Researcher: The target is a transcriptional activator domain-containing protein from Lysinibacillus: MDIERAEALLQDYRGEFMATMAYPIASKANLMNKLFTQLLKELAHYYEQVQDVKNLERSLLIDLKLNPYSDQAVQQLIKHYANIGNRAEAIKIYRSF

The starting minibinder, of 84 residues, is: SEEEEAEDEEAIQIAEPIQSGIDKIKYIFSLFTDDMAKKFIRLMIQVLRDSVHAFQKAIKTPLAVLLFKEALEELDELEADVNS

Computed backbone of the complex, before any changes:
């Protein structure tokens, strides 16, 4: 399921990227980063479904590293640390953002 | 020529986010070893490969040819590592 959704995102990217070939380089870089982030979120969703806590945490930390001002990435990490009972890390993330 | 200089600058500007994406994929691959992660990493590699192929059609100066060839070679090496 998650891999099929990820493959669909890639097909949409190919169409959108080809349509924007006349647009500025910054727009193309943004499209690449957007798809990269979406693929990472699909991977995190997979780890959540299979209850792989360690790899879920890794995926969420990478999402925040790549998107340091994303409210979504911050909230997902806070939720994750609260769910696993790591109060100290949840509070640390909340205060840092 | 002025046109060639503009195209070379564009190729250099394109090469930077592609290299950044390659570096990010290497970092992710160093952290995840399971088969599902490898599937997503292969899709991420394909994103960059498709992007380089599209740029190759648009920019064909000698500098652009070199930069895009080097990017594709690095992507091939990374994919081989993932598949090994």
């Amino acid at each position: 399921m998650d891999i099929e959704r990820a493959e669909a995102l890639l097909q949409d990217y190919r169409g959108e990227f080809m349509a924007t070939m006349a647009y500025p380089i910054a727009s193309k870089a943004n499209l690449m980063n957007k798809l990269f982030t979406q693929l990472l979120k699909e991977l995190a969703h997979y780890y959540e479904q299979v209850q792989d806590v360690k790899n879920l945490e890794r995926s969420l930390l990478i999402d925040l590293k790549l998107n340091p001002y994303s409210d979504q990435a911050v909230q997902q990490l806070i939720k994750h640390y609260a769910n696993i009972g790591n109060r100290a890390e949840a509070i640390k993330i909340y205060r840092s953002f | 020529s002025e046109e060639e200089e503009a195209e070379d600058e564009e190729a250099i500007q394109i090469a930077e986010p592609i290299q950044s994406g390659i570096d990010k994929i290497k970092y992710i691959f160093s952290l995840f070893t399971d088969d599902m992660a490898k599937k997503f990493i292969r899709l991420m590699i394909q994103v960059l490969r498709d992007s380089v192929h599209a740029f190759q059609k648009a920019i064909k100066t000698p500098l652009a040819v070199l930069l895009f060839k080097e990017a594709l070679e690095e992507l091939d090496e990374l994919e081989a590592d993932v598949n090994s």

Where do they meet?

Modeller: The binder's first two helices and their connecting loop cover a largely helical, hydrophobic surface that includes target Met32, Phe36, Leu39 and Ile62. All structures and binding effects here are computed, and none of these binders has been made or tested.

Researcher: Would Leu31 to Tyr with Asp50 to Pro be a step backward for this binder?

Modeller: No, the prediction is more like standing still. Tyr31 keeps leucine's contact with target Ile62. Pro50 gives up a salt bridge to target Arg14, with no evident net cost.

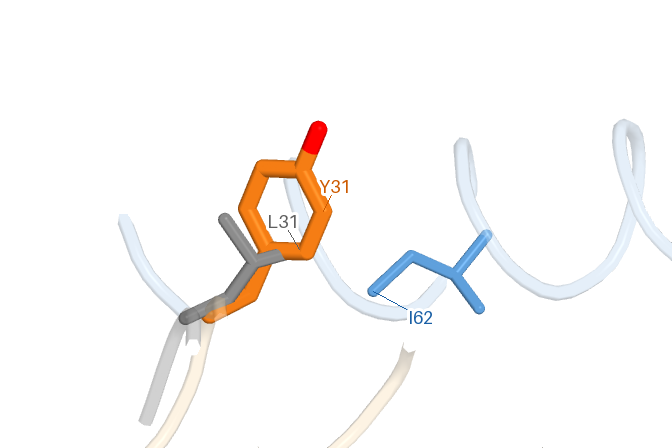
Binder Leu31 to Tyr beside target Ile62, with the old side chain gray, the new orange and the target blue. Only one of the repeated predictions is pictured each time, with dashes for its possible hydrogen bonds; the text counts only contacts that most of the models share.

Researcher: Could Gln13 to Leu with Ala37 to Phe cost some grip?

Modeller: Yes, the predicted grip loosens greatly. No reliable bound structure emerges to explain it. Ala37 lies close to target Leu43 and Tyr47, so a ring may not fit there.

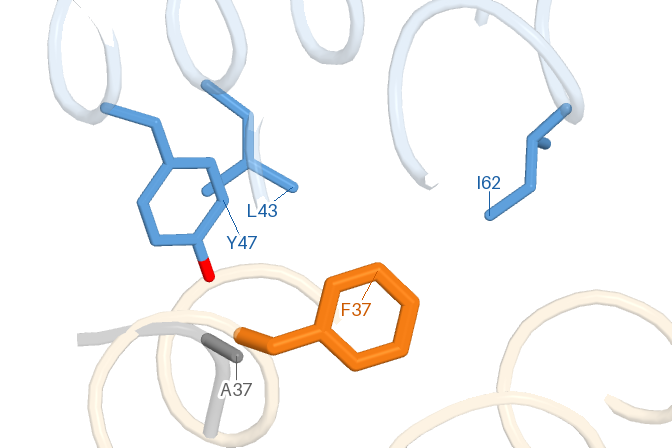
Ala37 to Phe, with target Leu43, Tyr47 and Ile62.

Researcher: Is the mutant with Leu43 to Gly and Phe55 to Leu worse than the incumbent, our best design so far?

Modeller: Yes, it is predicted to be worse. Both second-helix side chains shrink. Gly43 loses target Ala6 and Glu7, while Leu55 trades target Phe17 and Lys28 for Met21.

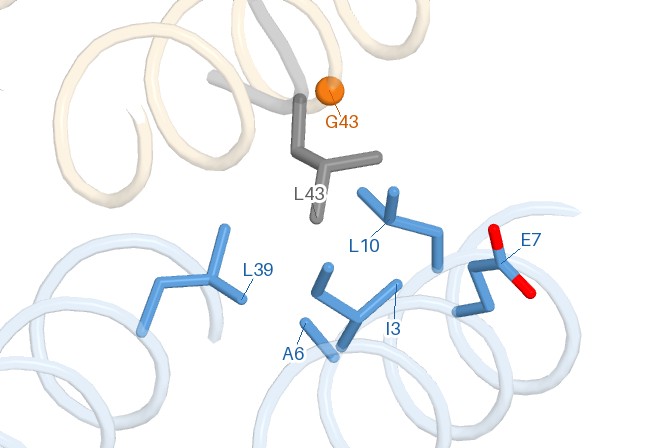
Binder Leu43 to Gly, with target Ala6, Glu7 and Leu10.

Researcher: Up, down or flat: how does Ile28 to Val with Phe40 to Gly affect binding?

Modeller: Far down, by prediction. Phe40, on the second helix, nestles among target Ile3, Ala6, Leu39 and Leu43. Glycine probably leaves that hydrophobic pocket empty and may also loosen the helix.

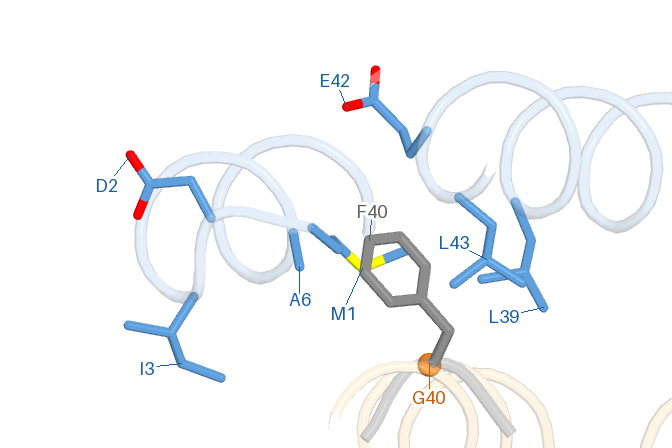
Phe40 to Gly, with target Ile3, Ala6, Leu39 and Leu43.

Researcher: Does Phe40 to Tyr with Ser51 to Ile improve binding?

Modeller: No, it is modelled as roughly neutral. Tyrosine fills much the same pocket. Ile51 loses serine's hydrogen bond to target Tyr13 but still rests against target Phe17 and Met32.

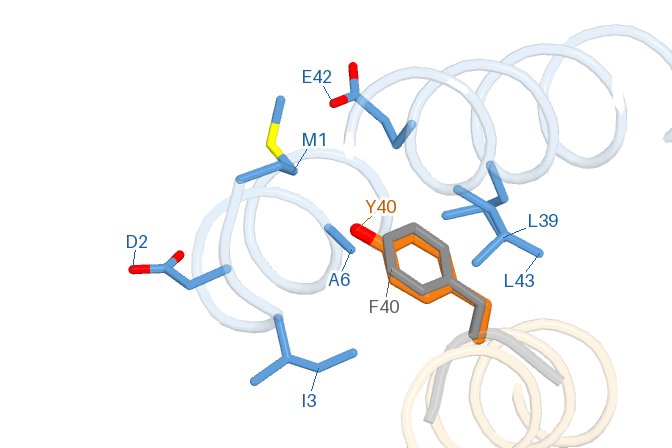
Phe40 to Tyr, with target Ile3, Ala6, Leu39 and Leu43.

Researcher: Does Lys39 to Pro with Gln46 to Arg leave binding unchanged?

Modeller: No, predicted binding goes down. Arg46 brings a positive charge near target Arg14, and Asp50 stops packing against that arginine. Repulsion could be responsible, as could proline straining the second helix.

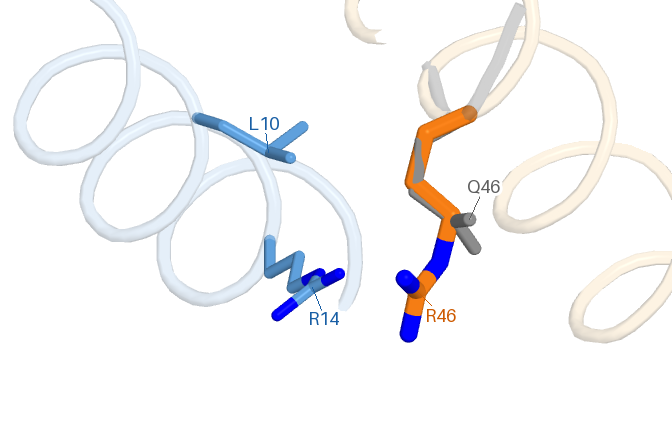
Gln46 to Arg, with target Leu10 and Arg14.

Researcher: Would Tyr27 to Asp with Asp34 to Val be a step backward?

Modeller: Yes, computed binding worsens sharply, and the mutant cannot be placed reliably. In the incumbent, Tyr27 lies against target Ile62 and Lys65, and loop residue Asp34 hydrogen-bonds to target Tyr47. Either loss could matter.

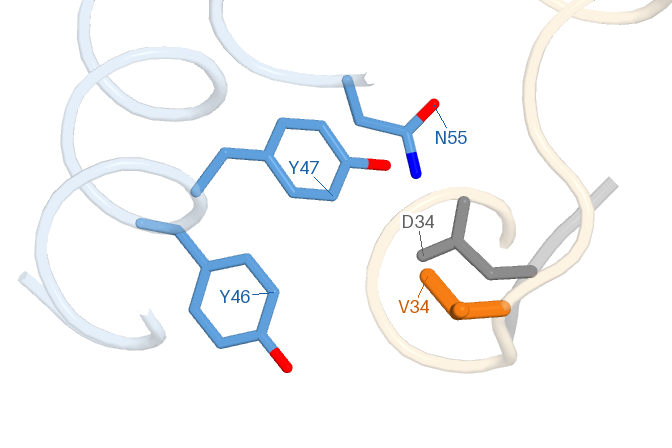
Asp34 to Val, with target Tyr46, Tyr47 and Asn55.

Researcher: Could Leu31 to Glu with Leu43 to Gln loosen the binder's grip?

Modeller: No, the modelled grip stays about as before. Gln43 only grazes the target, but Glu31 keeps target Ile62 and adds a backbone hydrogen bond to target Arg58, perhaps compensating.

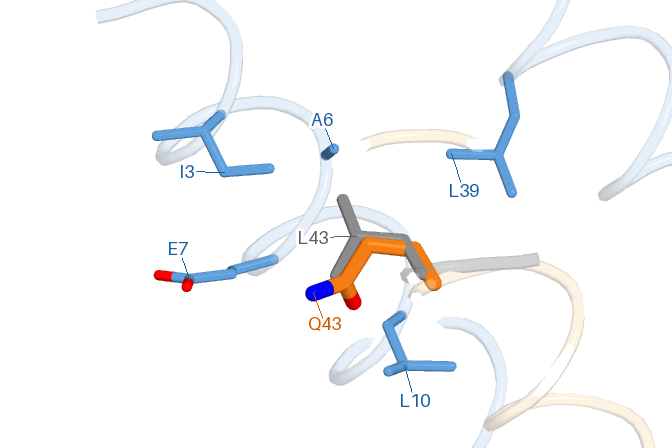
Binder Leu43 to Gln, with target Ala6, Glu7 and Leu10.

Researcher: Is the mutant with Phe40 to Trp and Met44 to Phe worse than the incumbent?

Modeller: Yes, it is expected to bind less well. Trp40 loses target Asp2 and Ile3, and Phe44 shifts from target Leu39 and Leu40 toward Met32 and Leu35. The larger rings may fit awkwardly despite their new contacts.

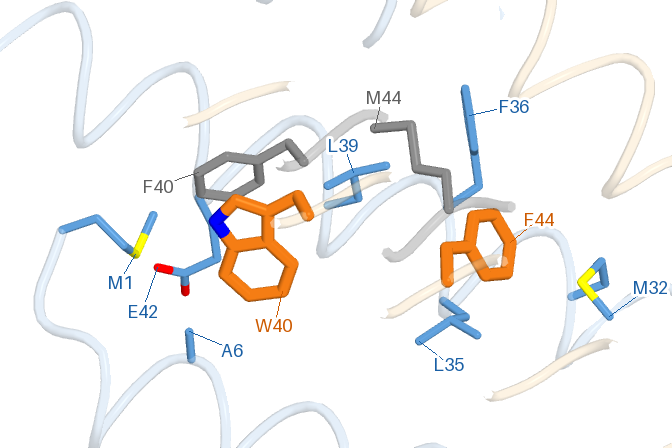
Phe40 to Trp and Met44 to Phe, with target Ala6, Met32, Phe36 and Leu39.

Researcher: Up, down or flat for Ile14 to Glu with Phe32 to Trp?

Modeller: Down, in the prediction. Yet Glu14 gains a salt bridge to target Lys28, and Trp32, in the loop, hydrogen-bonds to target Asn55. These contacts do not explain the decline.

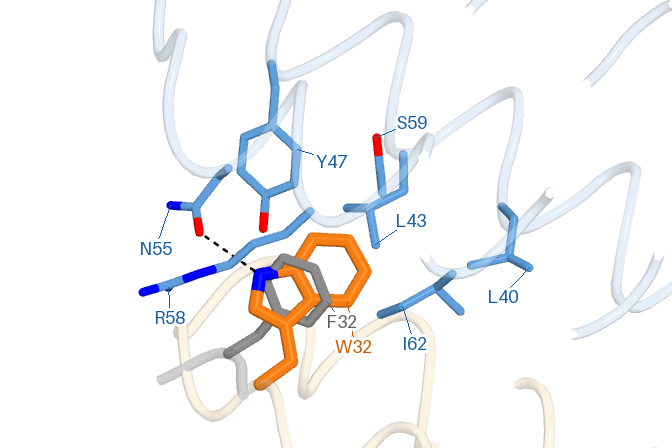
Phe32 to Trp, with target Tyr47, Asn55 and Ile62.

Researcher: Does Tyr27 to Asp with Phe40 to Trp improve binding?

Modeller: No, it makes predicted binding far worse. Asp27 has no lasting contact, and Trp40 loses target Asp2, Ile3 and Ala6. Both Asp27 mutants fare badly, suggesting that this first-helix ring matters, though neither isolates it.

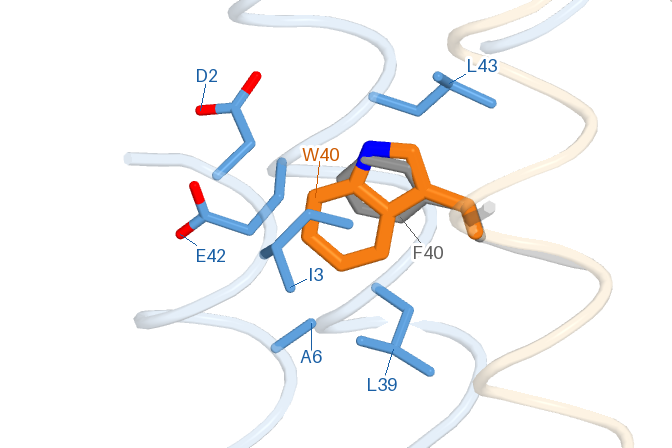
Phe40 to Trp, with target Asp2, Ile3, Ala6 and Leu39.

Researcher: Does Ile14 to Ser with Ser51 to Ile leave binding unchanged?

Modeller: No, predicted binding goes up, and both substitutions enter the incumbent. The local contacts do not explain why: Ser14 only brushes target Ile25, and Ile51 loses the hydrogen bond to target Tyr13. Elsewhere, binder Leu43 gains target Leu10 and binder Gln46 gains target Arg14, which may help.

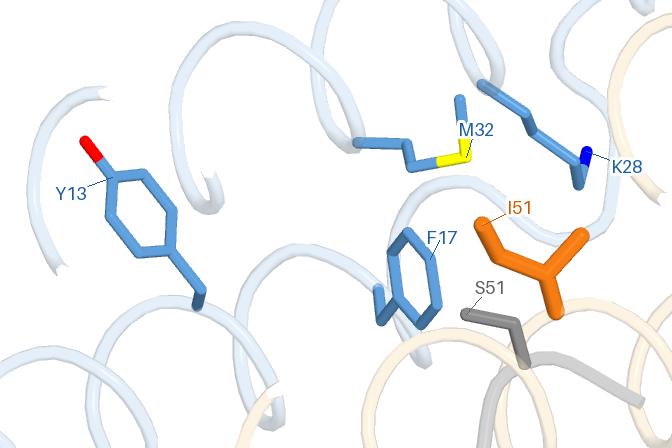
Ser51 to Ile, with target Tyr13, Phe17 and Met32.

Researcher: Would Lys24 to Gln with Leu48 to Val set this new incumbent back?

Modeller: No, it is predicted to stand still. Gln24 loses a hydrogen bond to target Asn33 but stays against target Phe36 and Leu66. The shorter Val48 draws back from target Met32 and Phe36, which appears tolerable.

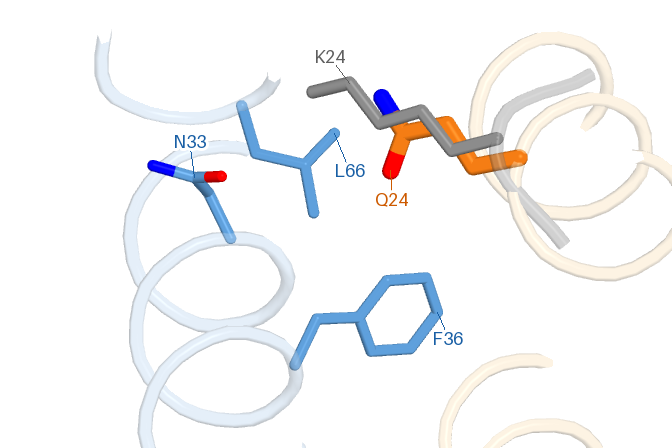
Lys24 to Gln, with target Asn33, Phe36 and Leu66.

Researcher: Could Pro17 to Met with Phe32 to Leu cost some grip?

Modeller: No, the predicted grip tightens, and both are carried forward. Where proline only skimmed the surface, Met17 settles against target Ile25, Lys28, Ala29 and Met32, and it may suit the first helix better. Leu32 keeps phenylalanine's partners, including target Tyr47 and Ile62. Neither can be credited alone.

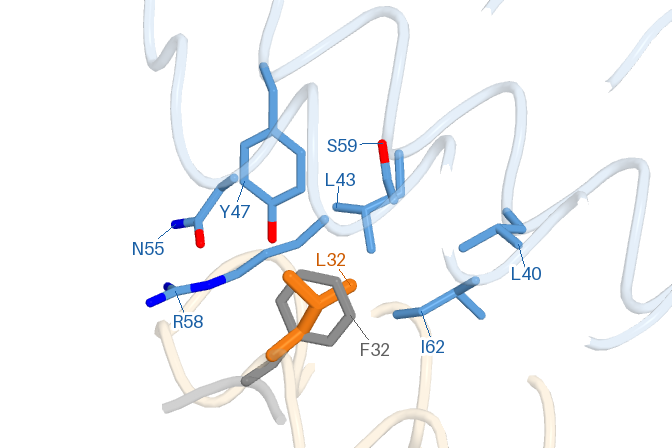
Phe32 to Leu, with target Tyr47, Arg58 and Ile62.

Researcher: Is the mutant with Tyr27 to Phe and Leu32 to Lys worse than that incumbent?

Modeller: Yes, its computed binding is worse. Phe27 preserves tyrosine's contacts, but Lys32 leaves its pocket and merely grazes target Arg58. The cost of burying a charge is a likely reason.

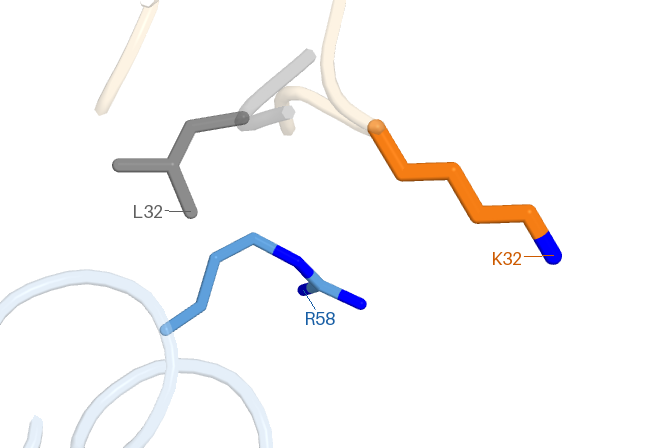
Leu32 to Lys near target Arg58, with the old binder laid onto the new pose.

Researcher: Up, down or flat for Val47 to Ala with Ile51 to Ser?

Modeller: Up, by prediction, making this the incumbent. Ala47 keeps target Tyr13 while giving up target Leu10, Leu35 and Phe36, and the restored Ser51 hydrogen-bonds to that tyrosine again. Smaller side chains may let the second helix seat better.

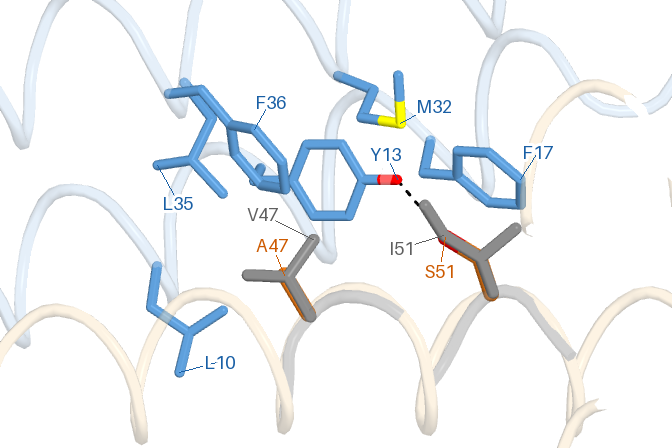
Val47 to Ala and Ile51 to Ser, with target Tyr13, Phe17 and Leu35.

Researcher: Does Ile28 to Val with Leu31 to Asp improve binding?

Modeller: No, the prediction is roughly neutral. Val28 swaps target Leu66 for Leu40, and Asp31 exchanges packing against target Ile62 for a salt bridge to target Arg58, apparently an even trade.

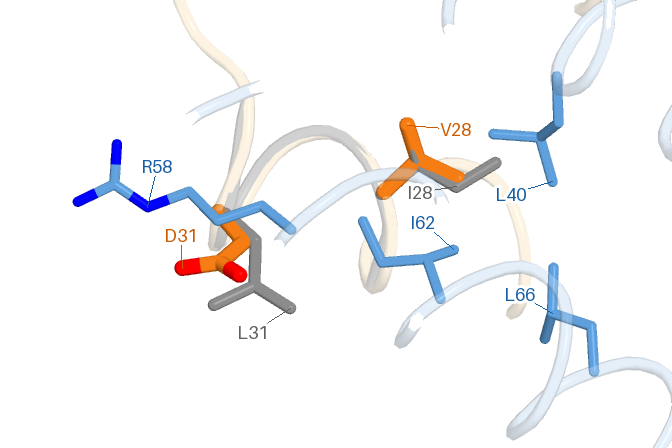
Ile28 to Val and Leu31 to Asp, with target Leu40, Arg58, Ile62 and Leu66.

Researcher: Does binder Ile25 to Val with Ala80 to Glu leave binding unchanged?

Modeller: Yes, modelled binding is essentially unchanged. Val25 still reaches target Phe36, and position 80, on the third helix, makes no persistent contact either way.

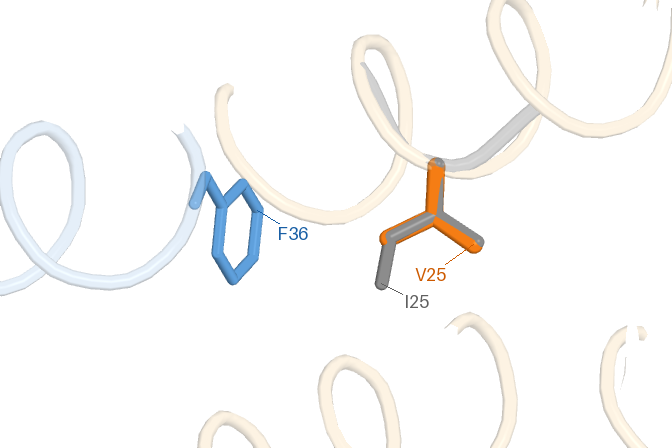
Binder Ile25 to Val, with target Phe36.

Researcher: Would Ala37 to Met with Ala47 to Val be a step backward?

Modeller: Yes, predicted binding worsens greatly. Met37 presses against target Leu43, while binder Leu32 loses target Tyr47 and Ser59, suggesting crowding near the loop. Val47 regains its earlier contacts, but reverses part of a favorable pair and may share the blame.

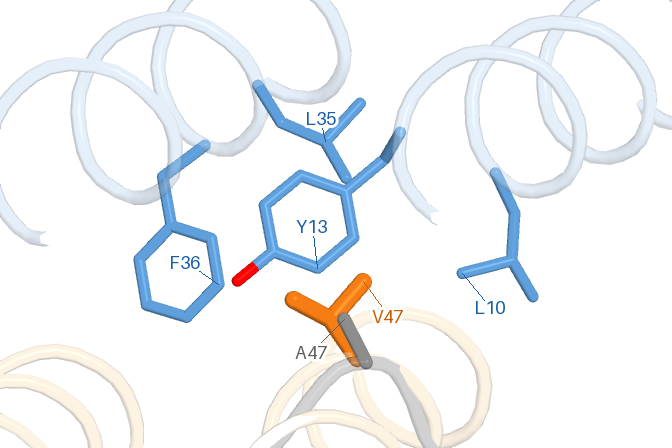
Ala47 to Val, with target Leu10, Tyr13, Leu35 and Phe36.

Researcher: Which design is best overall?

Modeller: The one carrying Ile14 to Ser, Pro17 to Met, Phe32 to Leu and Val47 to Ala, predicted to bind far better than the start: SEEEEAEDEEAIQSAEMIQSGIDKIKYIFSLLTDDMAKKFIRLMIQALRDSVHAFQKAIKTPLAVLLFKEALEELDELEADVNS

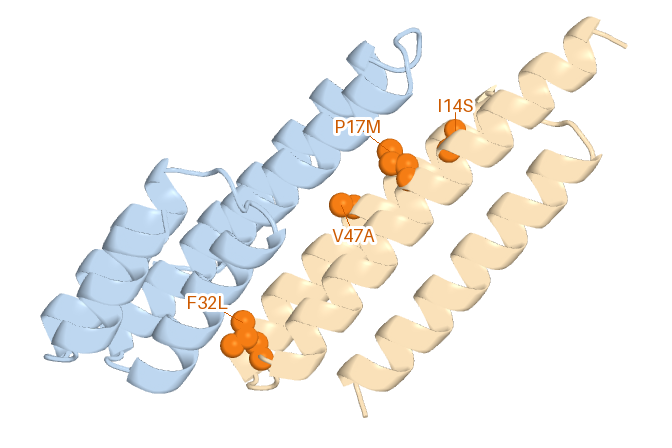
The final complex, with the target pale blue, the binder pale orange and side chains that differ from the start as orange spheres.

Researcher: What does this target want from a binder?

Modeller: The predictions favor hydrophobic side chains sized to fit, though paired substitutions make each preference an inference. On the binder, that means Phe or Tyr at 40 for the pocket around target Leu39, Leu at 32 between target Tyr47 and Ile62, an aromatic ring at 27, and Met at 17 across target Ile25 to Met32. They also favor keeping Ala37 small and pairing Ala47 with Ser51 beside target Tyr13. Binder position 31 tolerates aromatic and acidic residues alike.

They disfavor mutants with Gly or Trp at 40, Lys or Trp at 32, Asp at 27 or bulk at 37, as well as Gly43 with Leu55 and Pro39 with Arg46. Extra contacts alone are no guarantee of better predicted binding.